Scientist: The binder covers a mostly looped surface on the ferredoxin subunit of a nitrite reductase or ring-hydroxylating dioxygenase from Flavobacteriaceae. The target sequence is: MKKLIIPFCFLLLSGCVDNTTIINNCFLNVYISGTINLNNPQFLNLQVPLGYASATIDGRDLLIIKSTSSYKAYDLECPEADCSDKMTFDGLKLICPCSKKEYNSLNGSPIDGEGCFALEYNVMQTNNSTLQITR

The starting binder is this nanobody: QVQLVESGGALVQPGGSLRLSCAASGFDVSLSRMRWYRQAPGKEREWVAGMVPLGAYKSYEDSVKGRFTISRDDARNTVYLQMNSLKPEDTAVYYCNVKLGGDYWGQGTQVTVSS

Folding the sequences together gives this model.
């Protein structure tokens, strides 16, 4: 009786926790770790749909946006090193004041084509009133 | 300890060319977000060109596109601005900049475009 012996079983190691830094080749060596309290008056806008607020964590200026089911956070430095002033937000787009380049607030992508993405941070709500923002 | 020193500013005729240098110390230019700015007399400082880490992208203000080129020499830890087809409106003090938590600036170098 002949049995096919498979000499290996390759275990596909799917096991790494996917908490890695969001890749952005235009921002190297940028790391933050901090929390915000949603009950702070500065952050009350984050309790309404599409609300937004600014914060500073570890010397970085951030925009925090309440999406329909979660939060997003973007660094306010112009992604292409194209201004020392921070980006503005019009409720839909991040805008670099010097170059006038625009970025989609849903995923940070440059609206006019190829180029850097806006730097997105991880946001995790750890309880009803606390966001943890990391990279 | 971070220091930026610009050089290469000169008087040139319209249509001429000039290369500015920004010698950097205290950080690695190749891993940094580097920018050139300029300031004409009586005007606010304006962004001219920028370069992201490893040279992945370079960006230019509209009035200098096709005439100016930002580049670097990693061995010398130096950033350049090649300026071609110079116009009188390019007359300014040119500054190098890096953001490393805060902004750092050089002293500036004067470029004058005049006949």
């Amino acid at each position: 009786m002949k049995k096919l012996i498979i000499p290996f079983c390759f275990l596909l190691l799917s096991g790494c926790v996917d908490n890695t830094t969001i890749i952005n080749n235009c921002f190297l060596n940028v790391y933050i770790s901090g929390t915000i309290n949603l009950n702070n008056p500065q952050f009350l806008n984050l309790q309404v749909p599409l609300g937004y607020a600014s914060a500073t964590i570890d010397g970085r200026d951030l925009l925090i946006i309440k999406s329909t089911s979660s939060y997003k956070a973007y660094d306010l430095e112009c992604p292409e090193a194209d201004c020392s002033d921070k980006m503005t937000f019009d409720g839909l787009k991040l805008i670099c004041p010097c170059s006038k380049k625009e970025y989609n607030s849903l995923n940070g992508s440059p609206i006019d084509g190829e180029g850097c993405f806006a730097l997105e941070y991880n946001v995790m709500q750890t309880n009803n009133s606390t966001l943890q923002i990391t990279r | 300890q971070v220091q930026l020193v610009e050089s290469g500013g000169a008087l040139v005729q319209p249509g001429g060319s000039l290369r500015l240098s920004c010698a950097a110390s205290g950080f690695d230019v190749s891993l940094s977000r580097m920018r050139w700015y300029r300031q004409a007399p009586g005007k606010e400082r304006e962004w001219v060109a920028g370069m992201v880490p490893l040279g992945a992208y370079k960006s230019y203000e509209d009035s200098v596109k096709g005439r100016f080129t930002i580049s670097r020499d990693d061995a010398r830890n130096t950033v350049y601005l090649q300026m071609n087809s110079l116009k009188p409106e390019d007359t300014a003090v040119y500054y190098c900049n890096v953001k490393l938590g805060g902004d750092y600036w050089g002293q500036g170098t004067q470029v004058t475009v005049s006949s």

Colleague: All the structures and outcomes we discuss are computed, not measured. Numbering runs sequentially along each chain, without an antibody scheme. Each mutant is compared with the parent sequence, the best design up to that point.

Scientist: The binder's Ser59, in CDR2, hydrogen-bonds to the backbone of the target's Glu80. Is Ser59 to His predicted to engage the target more strongly?

Colleague: Yes, more strongly, so this becomes the parent sequence. His59 hydrogen-bonds to Glu80 and rests against it and neighboring Asp82, probably reaching this acidic loop better than serine. The binder's Leu100 also gains a backbone hydrogen bond to the target's Arg60.

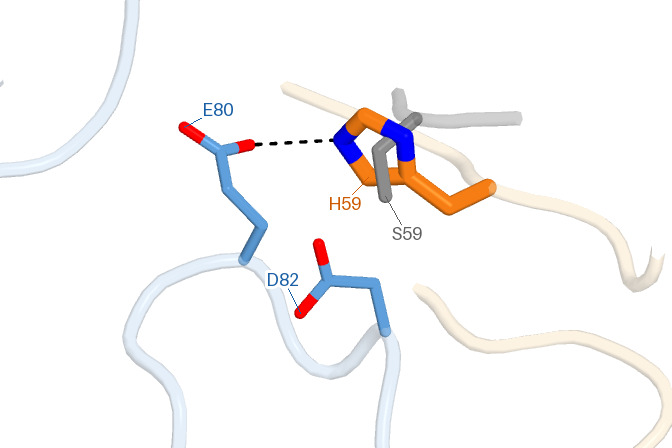
Ser59 to His beside Glu80 and Asp82, with the old side chain gray, the new one orange and target residues blue. Here and below, any dashes link polar atoms that lie close in one sampled model; the discussion ignores those that don't recur across predictions.

Scientist: Lys99, in CDR3, leans on the target's Arg60. Does Lys99 to Tyr gain or lose predicted affinity?

Colleague: It loses a great deal, and no reliable binding arrangement emerges. A rigid, uncharged ring may not fit where a flexible, positive chain does.

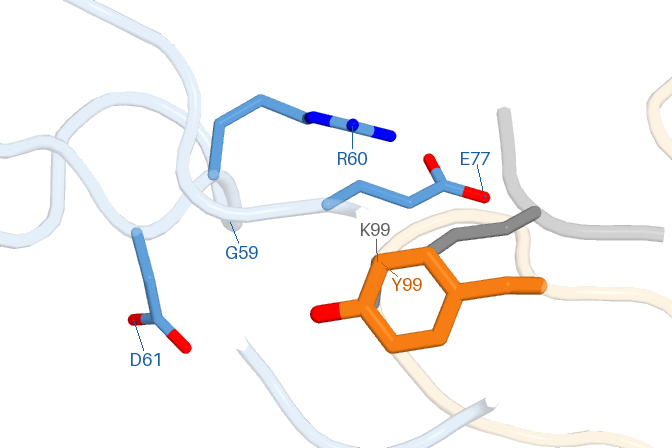
Lys99 to Tyr near the target's Gly59, Arg60, Asp61 and Glu77.

Scientist: Ser32, in CDR1, hydrogen-bonds to the target's Asn29. Would ordering Ser32 to Asn give me a better binder?

Colleague: No, a worse one is predicted. Asparagine only grazes the target's Leu28 and Asn29, and the Leu100 bond to Arg60 disappears. The larger side chain may disturb the local fit.

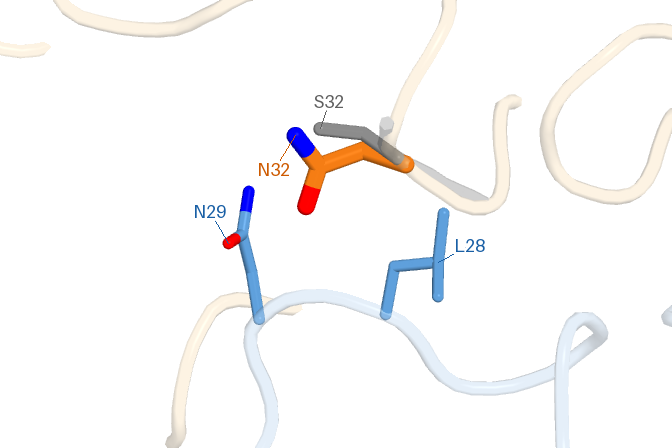
Ser32 to Asn beside the target's Leu28 and Asn29.

Scientist: Arg35, in CDR1, forms a salt bridge with the target's Glu77. True or false: Arg35 to Tyr changes predicted binding very little.

Colleague: False; it improves greatly, and this becomes the parent sequence. Tyrosine hydrogen-bonds to Glu77 and lies against the target's Ala81, while framework Trp47 gains contact with the target's Ser84. Since the binder's Arg33 already pairs with Glu77, a ring with a hydroxyl may serve better than a second charge.

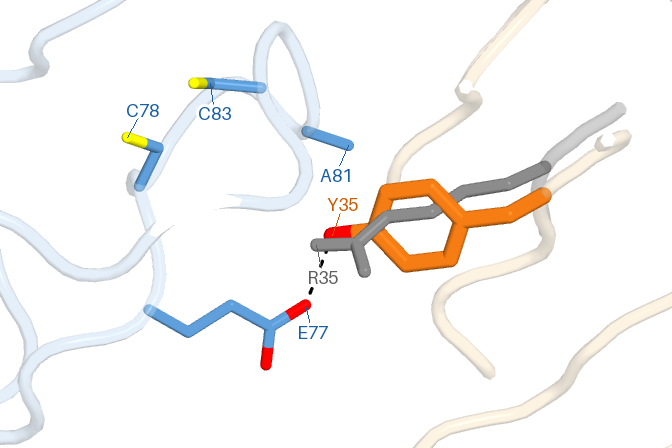
Arg35 to Tyr among the target's Glu77, Cys78, Ala81 and Cys83.

Scientist: Leu31, in CDR1, touches the target's Leu28 and shares a backbone hydrogen bond with Asn29. Gly50, in CDR2, brushes its Ala81. Do Leu31 to Glu and Gly50 to Leu together improve predicted recognition?

Colleague: No, recognition worsens sharply, with no dependable placement of the binder. Charge beside a hydrophobic residue or crowding at position 50 could be responsible; this pair can't tell us which.

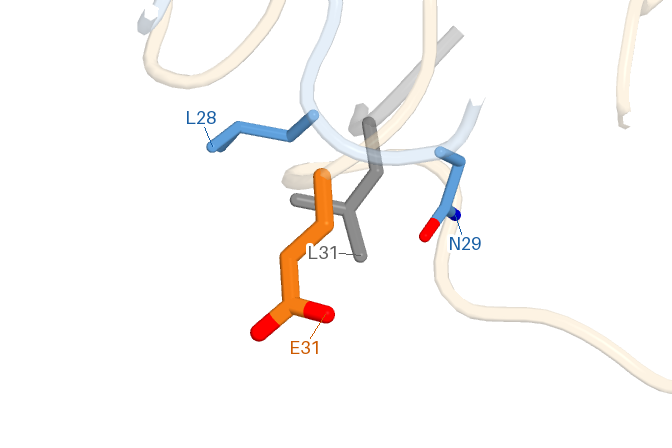
Leu31 to Glu, one of the paired changes, near the target's Leu28 and Asn29.

Scientist: From those same Leu31 contacts, is Leu31 to Trp alone expected to engage more strongly?

Colleague: No, about as strongly, so leucine stays. Tryptophan loses the backbone bond but still covers Leu28, which suggests hydrophobic contact suffices here.

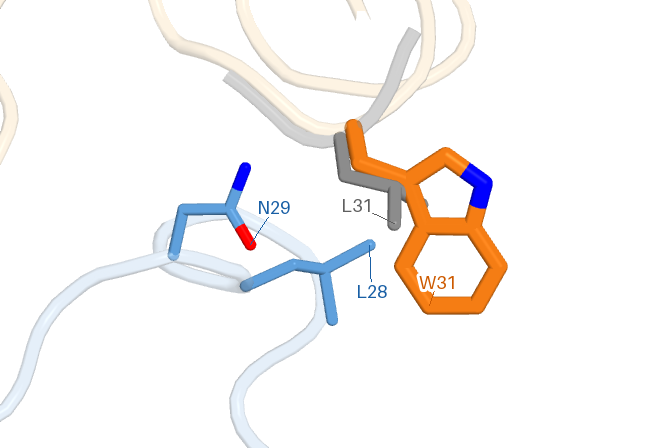
Leu31 to Trp beside the target's Leu28 and Asn29.

Scientist: Lys99 now lies against the target's Glu77. Tell me whether Lys99 to Arg gains or loses affinity.

Colleague: Neither; predicted affinity is essentially unchanged, and lysine stays. Arginine adds a salt bridge to Glu77 and a hydrogen bond to the target's Ser84 backbone. Either flexible, positive residue seems acceptable, though the contacts don't explain why the extra bonds bring nothing.

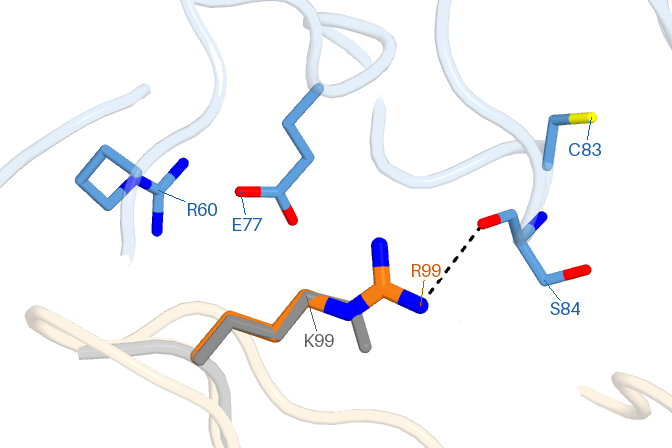
Lys99 to Arg among the target's Arg60, Glu77, Cys83 and Ser84.

Scientist: Leu100, in CDR3, contacts the target's Asn29 and bonds to Arg60 through its backbone. Would Leu100 to Ile be a better binder to order?

Colleague: No, it is modelled as equivalent, so we keep leucine. Isoleucine scarcely reaches Asn29, while Tyr35 settles against Glu77. Leucine's contact with that polar residue may contribute little.

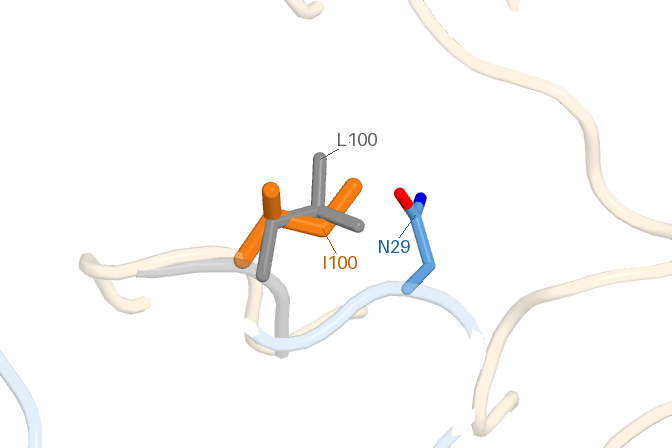
Leu100 to Ile beside the target's Asn29.

Scientist: Val52, in CDR2, sits against the target's Glu80. True or false: Val52 to Asn makes little difference to predicted binding.

Colleague: False; it deteriorates badly. Asparagine merely skims the target's Cys26, Pro79 and Cys116, and the binder's Tyr57 loses contact with Glu80. Despite gains elsewhere, a polar amide seems poorly suited to these largely nonpolar neighbors.

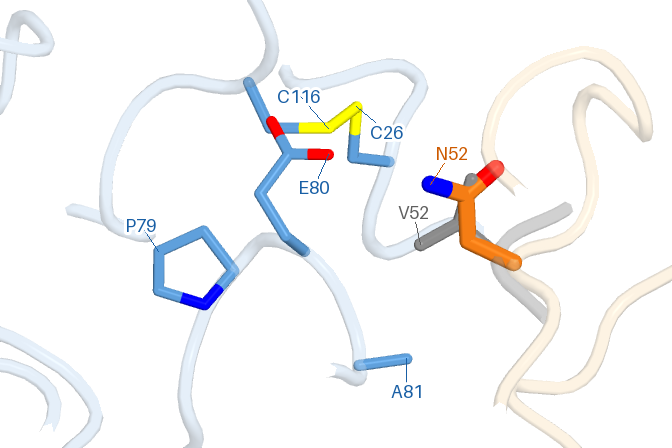
Val52 to Asn among the target's Cys26, Pro79, Glu80, Ala81 and Cys116.

Scientist: Back to Ser32 and its bond with the target's Asn29. Does Ser32 to His confer better predicted recognition?

Colleague: No, recognition worsens. Histidine hardly meets Asn29, and the binder's Leu31 and Leu100 both lose backbone bonds to the target. Again, extra bulk may displace the neighbors.

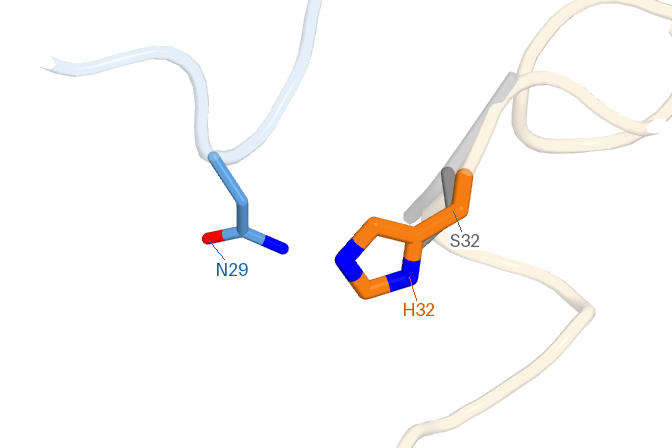
Ser32 to His beside the target's Asn29.

Scientist: Tyr57, in CDR2, covers the target's Cys26, Glu80, Gly115 and Cys116. Is Tyr57 to Asp expected to engage more strongly?

Colleague: No, less strongly. Of those contacts aspartate keeps only Glu80, placing like charges together. Lost coverage and repulsion probably both contribute.

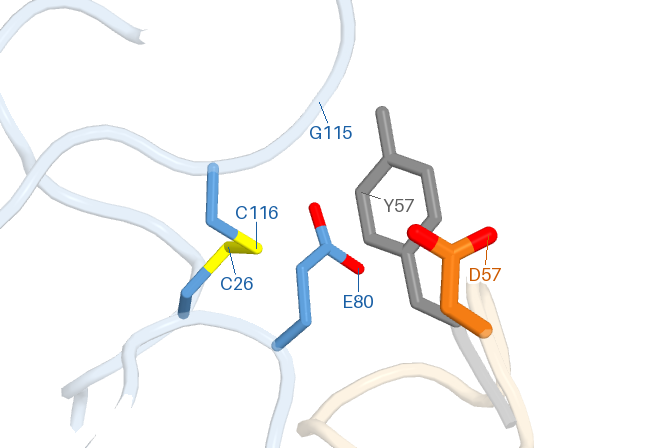
Tyr57 to Asp near the target's Cys26, Glu80, Gly115 and Cys116.

Scientist: Does Ser32 to Tyr, replacing that same partner of the target's Asn29, gain or lose affinity?

Colleague: The prediction is a large loss. Tyrosine lies against Asn29 without the hydrogen bond, and the Leu31 and Leu100 backbone bonds go again. The biggest replacement fares worst, suggesting limited room.

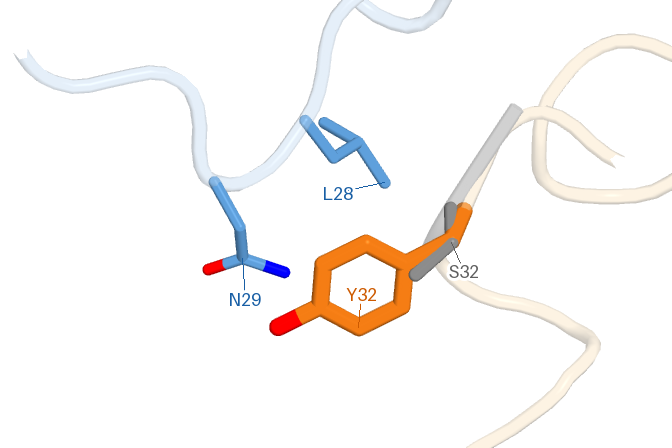
Ser32 to Tyr beside the target's Leu28 and Asn29.

Scientist: Gly50 brushes the target's Ala81, and Val52 contacts its Glu80. Would ordering Gly50 to Arg with Val52 to Thr get me a better binder?

Colleague: No, a much worse one is predicted, with no trustworthy complex. Arginine may crowd the site, or threonine may be too polar; their effects can't be separated.

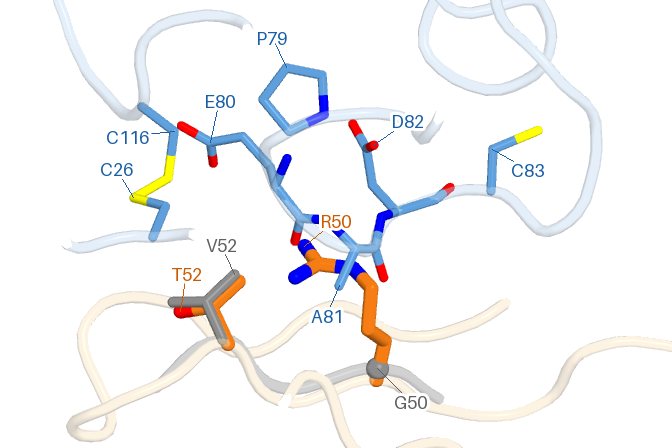
Gly50 to Arg and Val52 to Thr laid onto the parent's pose, near the target's Cys26, Pro79 to Cys83, and Cys116.

Scientist: Tyr57 still spans the target's Cys26, Glu80, Gly115 and Cys116. True or false: Tyr57 to Phe changes predicted binding very little.

Colleague: True, and tyrosine stays. Phenylalanine keeps all those contacts, so the ring appears to matter more than the hydroxyl.

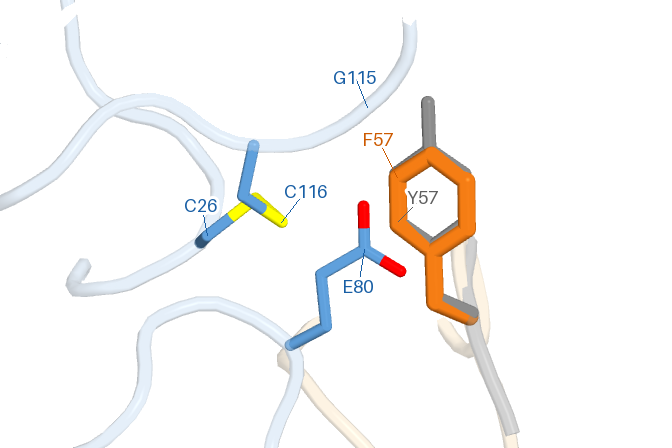
Tyr57 to Phe against the target's Cys26, Glu80, Gly115 and Cys116.

Scientist: Arg33, in CDR1, pairs with the target's Glu77, touches Phe27, and hydrogen-bonds to the backbones of Cys26, Cys78 and Pro79. Does Arg33 to Trp improve predicted recognition?

Colleague: No, it worsens drastically, leaving the binder's position uncertain. Tryptophan lacks arginine's charge and multiple hydrogen-bond donors, so it probably cannot tie those two target loops together.

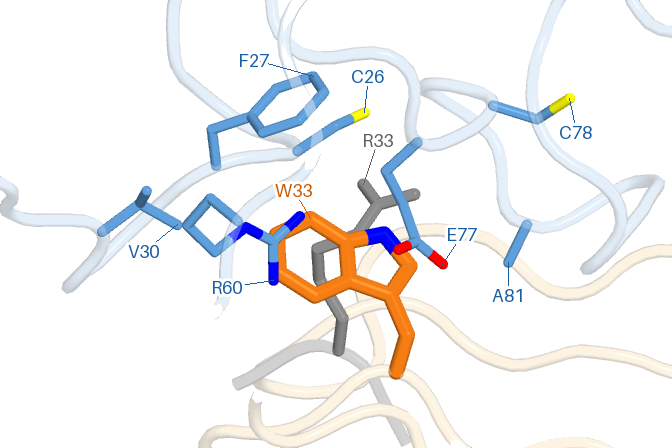
Arg33 to Trp near the target's Cys26, Phe27, Glu77 and Cys78.

Scientist: His59 bonds to the target's Glu80 and touches it and Asp82. With Tyr35 present, is His59 to Ser predicted to engage more strongly?

Colleague: No, less strongly. Serine bonds to the Glu80 backbone and touches Asp82, but the binder's Leu31 and Ser32 lose their bonds to Asn29. Histidine's longer reach seems useful in this background too.

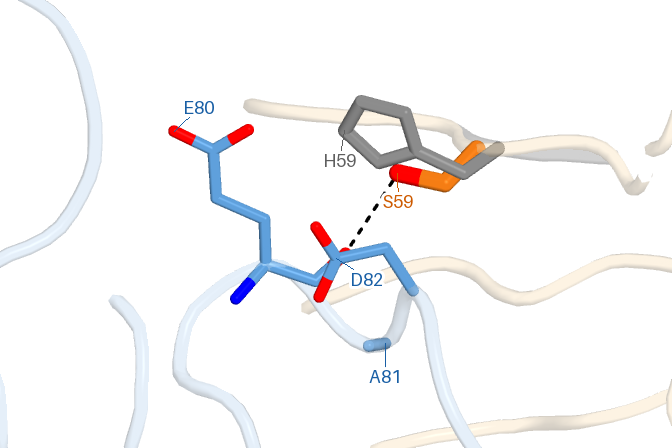
His59 to Ser beside the target's Glu80, Ala81 and Asp82.

Scientist: Gly101, in CDR3, lightly touches the target's Asp58, Gly59 and Arg60. Does Gly101 to Lys gain or lose affinity?

Colleague: Neither, by prediction, so glycine stays. Lys101 makes a backbone-to-backbone hydrogen bond with Gly59, but its side chain apparently finds no useful partner.

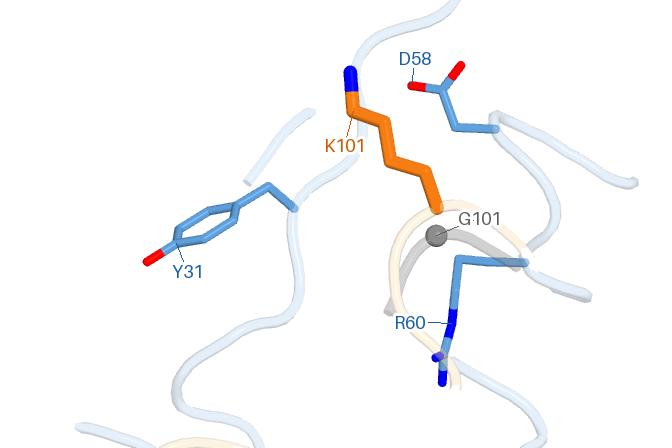
Gly101 to Lys near the target's Tyr31, Asp58 and Arg60.

Scientist: Gly101 has those light contacts, and Leu100 meets the target's Asn29 and Arg60. Would ordering Leu100 to Asp with Gly101 to Asn give me a better binder?

Colleague: Yes, a better binder is predicted, and both changes carry forward. Asp100 hydrogen-bonds to Asn29 and keeps the backbone bond to Arg60, which Lys99 now also makes. Asn101 bonds to the target's Asn29 and Tyr31 backbones. Short polar groups seem to suit this edge, although Leu31 and Ser32 lose their Asn29 bonds and Lys99 leaves Glu77. Neither change can be credited alone.

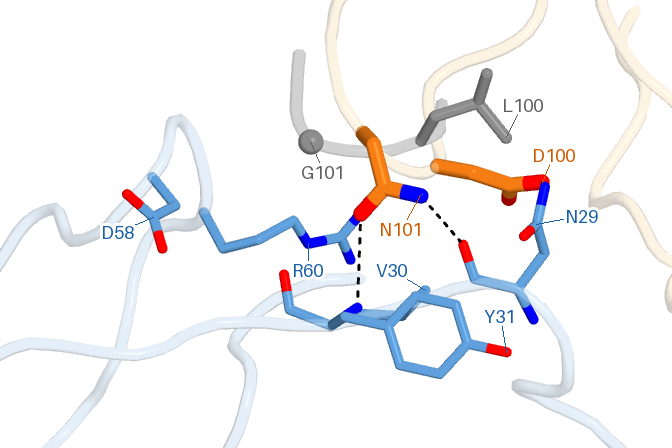
Leu100 to Asp and Gly101 to Asn near the target's Asn29, Val30, Tyr31, Asp58 and Arg60.

Scientist: Which design comes out best overall?

Colleague: The one with Tyr35, His59, Asp100 and Asn101. Its modelled interface is confident, and its predicted binding is far better than the start's. Its sequence is: QVQLVESGGALVQPGGSLRLSCAASGFDVSLSRMYWYRQAPGKEREWVAGMVPLGAYKHYEDSVKGRFTISRDDARNTVYLQMNSLKPEDTAVYYCNVKDNGDYWGQGTQVTVSS

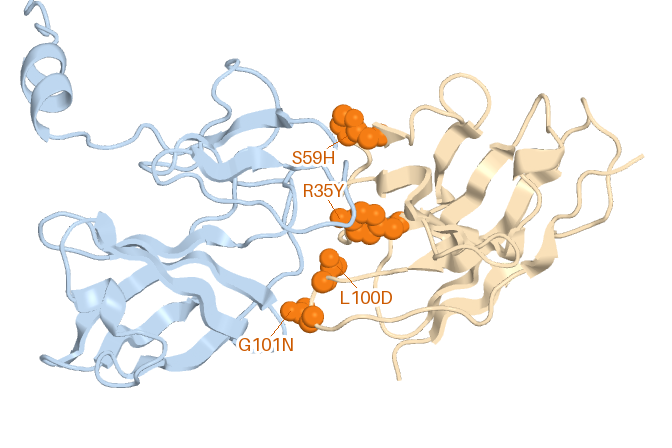
The final complex, with the target pale blue, the binder pale orange and side chains that differ from the start as orange spheres.

Scientist: So what does this target want from a binder?

Colleague: The predictions favor Arg33 linking the target's Glu77 to nearby backbone groups, with Tyr35 alongside and His59 on Glu80 and Asp82. They favor nonpolar contact from Val52, an aromatic ring at binder position 57, and leucine or tryptophan at 31 against the target's Leu28. In CDR3, they favor lysine or arginine at 99, and the polar Asp100 and Asn101 pair facing the target's Asn29.

They argue against enlarging Ser32, putting bulky rings at 33 or 99, asparagine at 52, or negative charge at 57 beside Glu80. Keeping Gly50 is prudent, though it is only ever changed alongside another residue.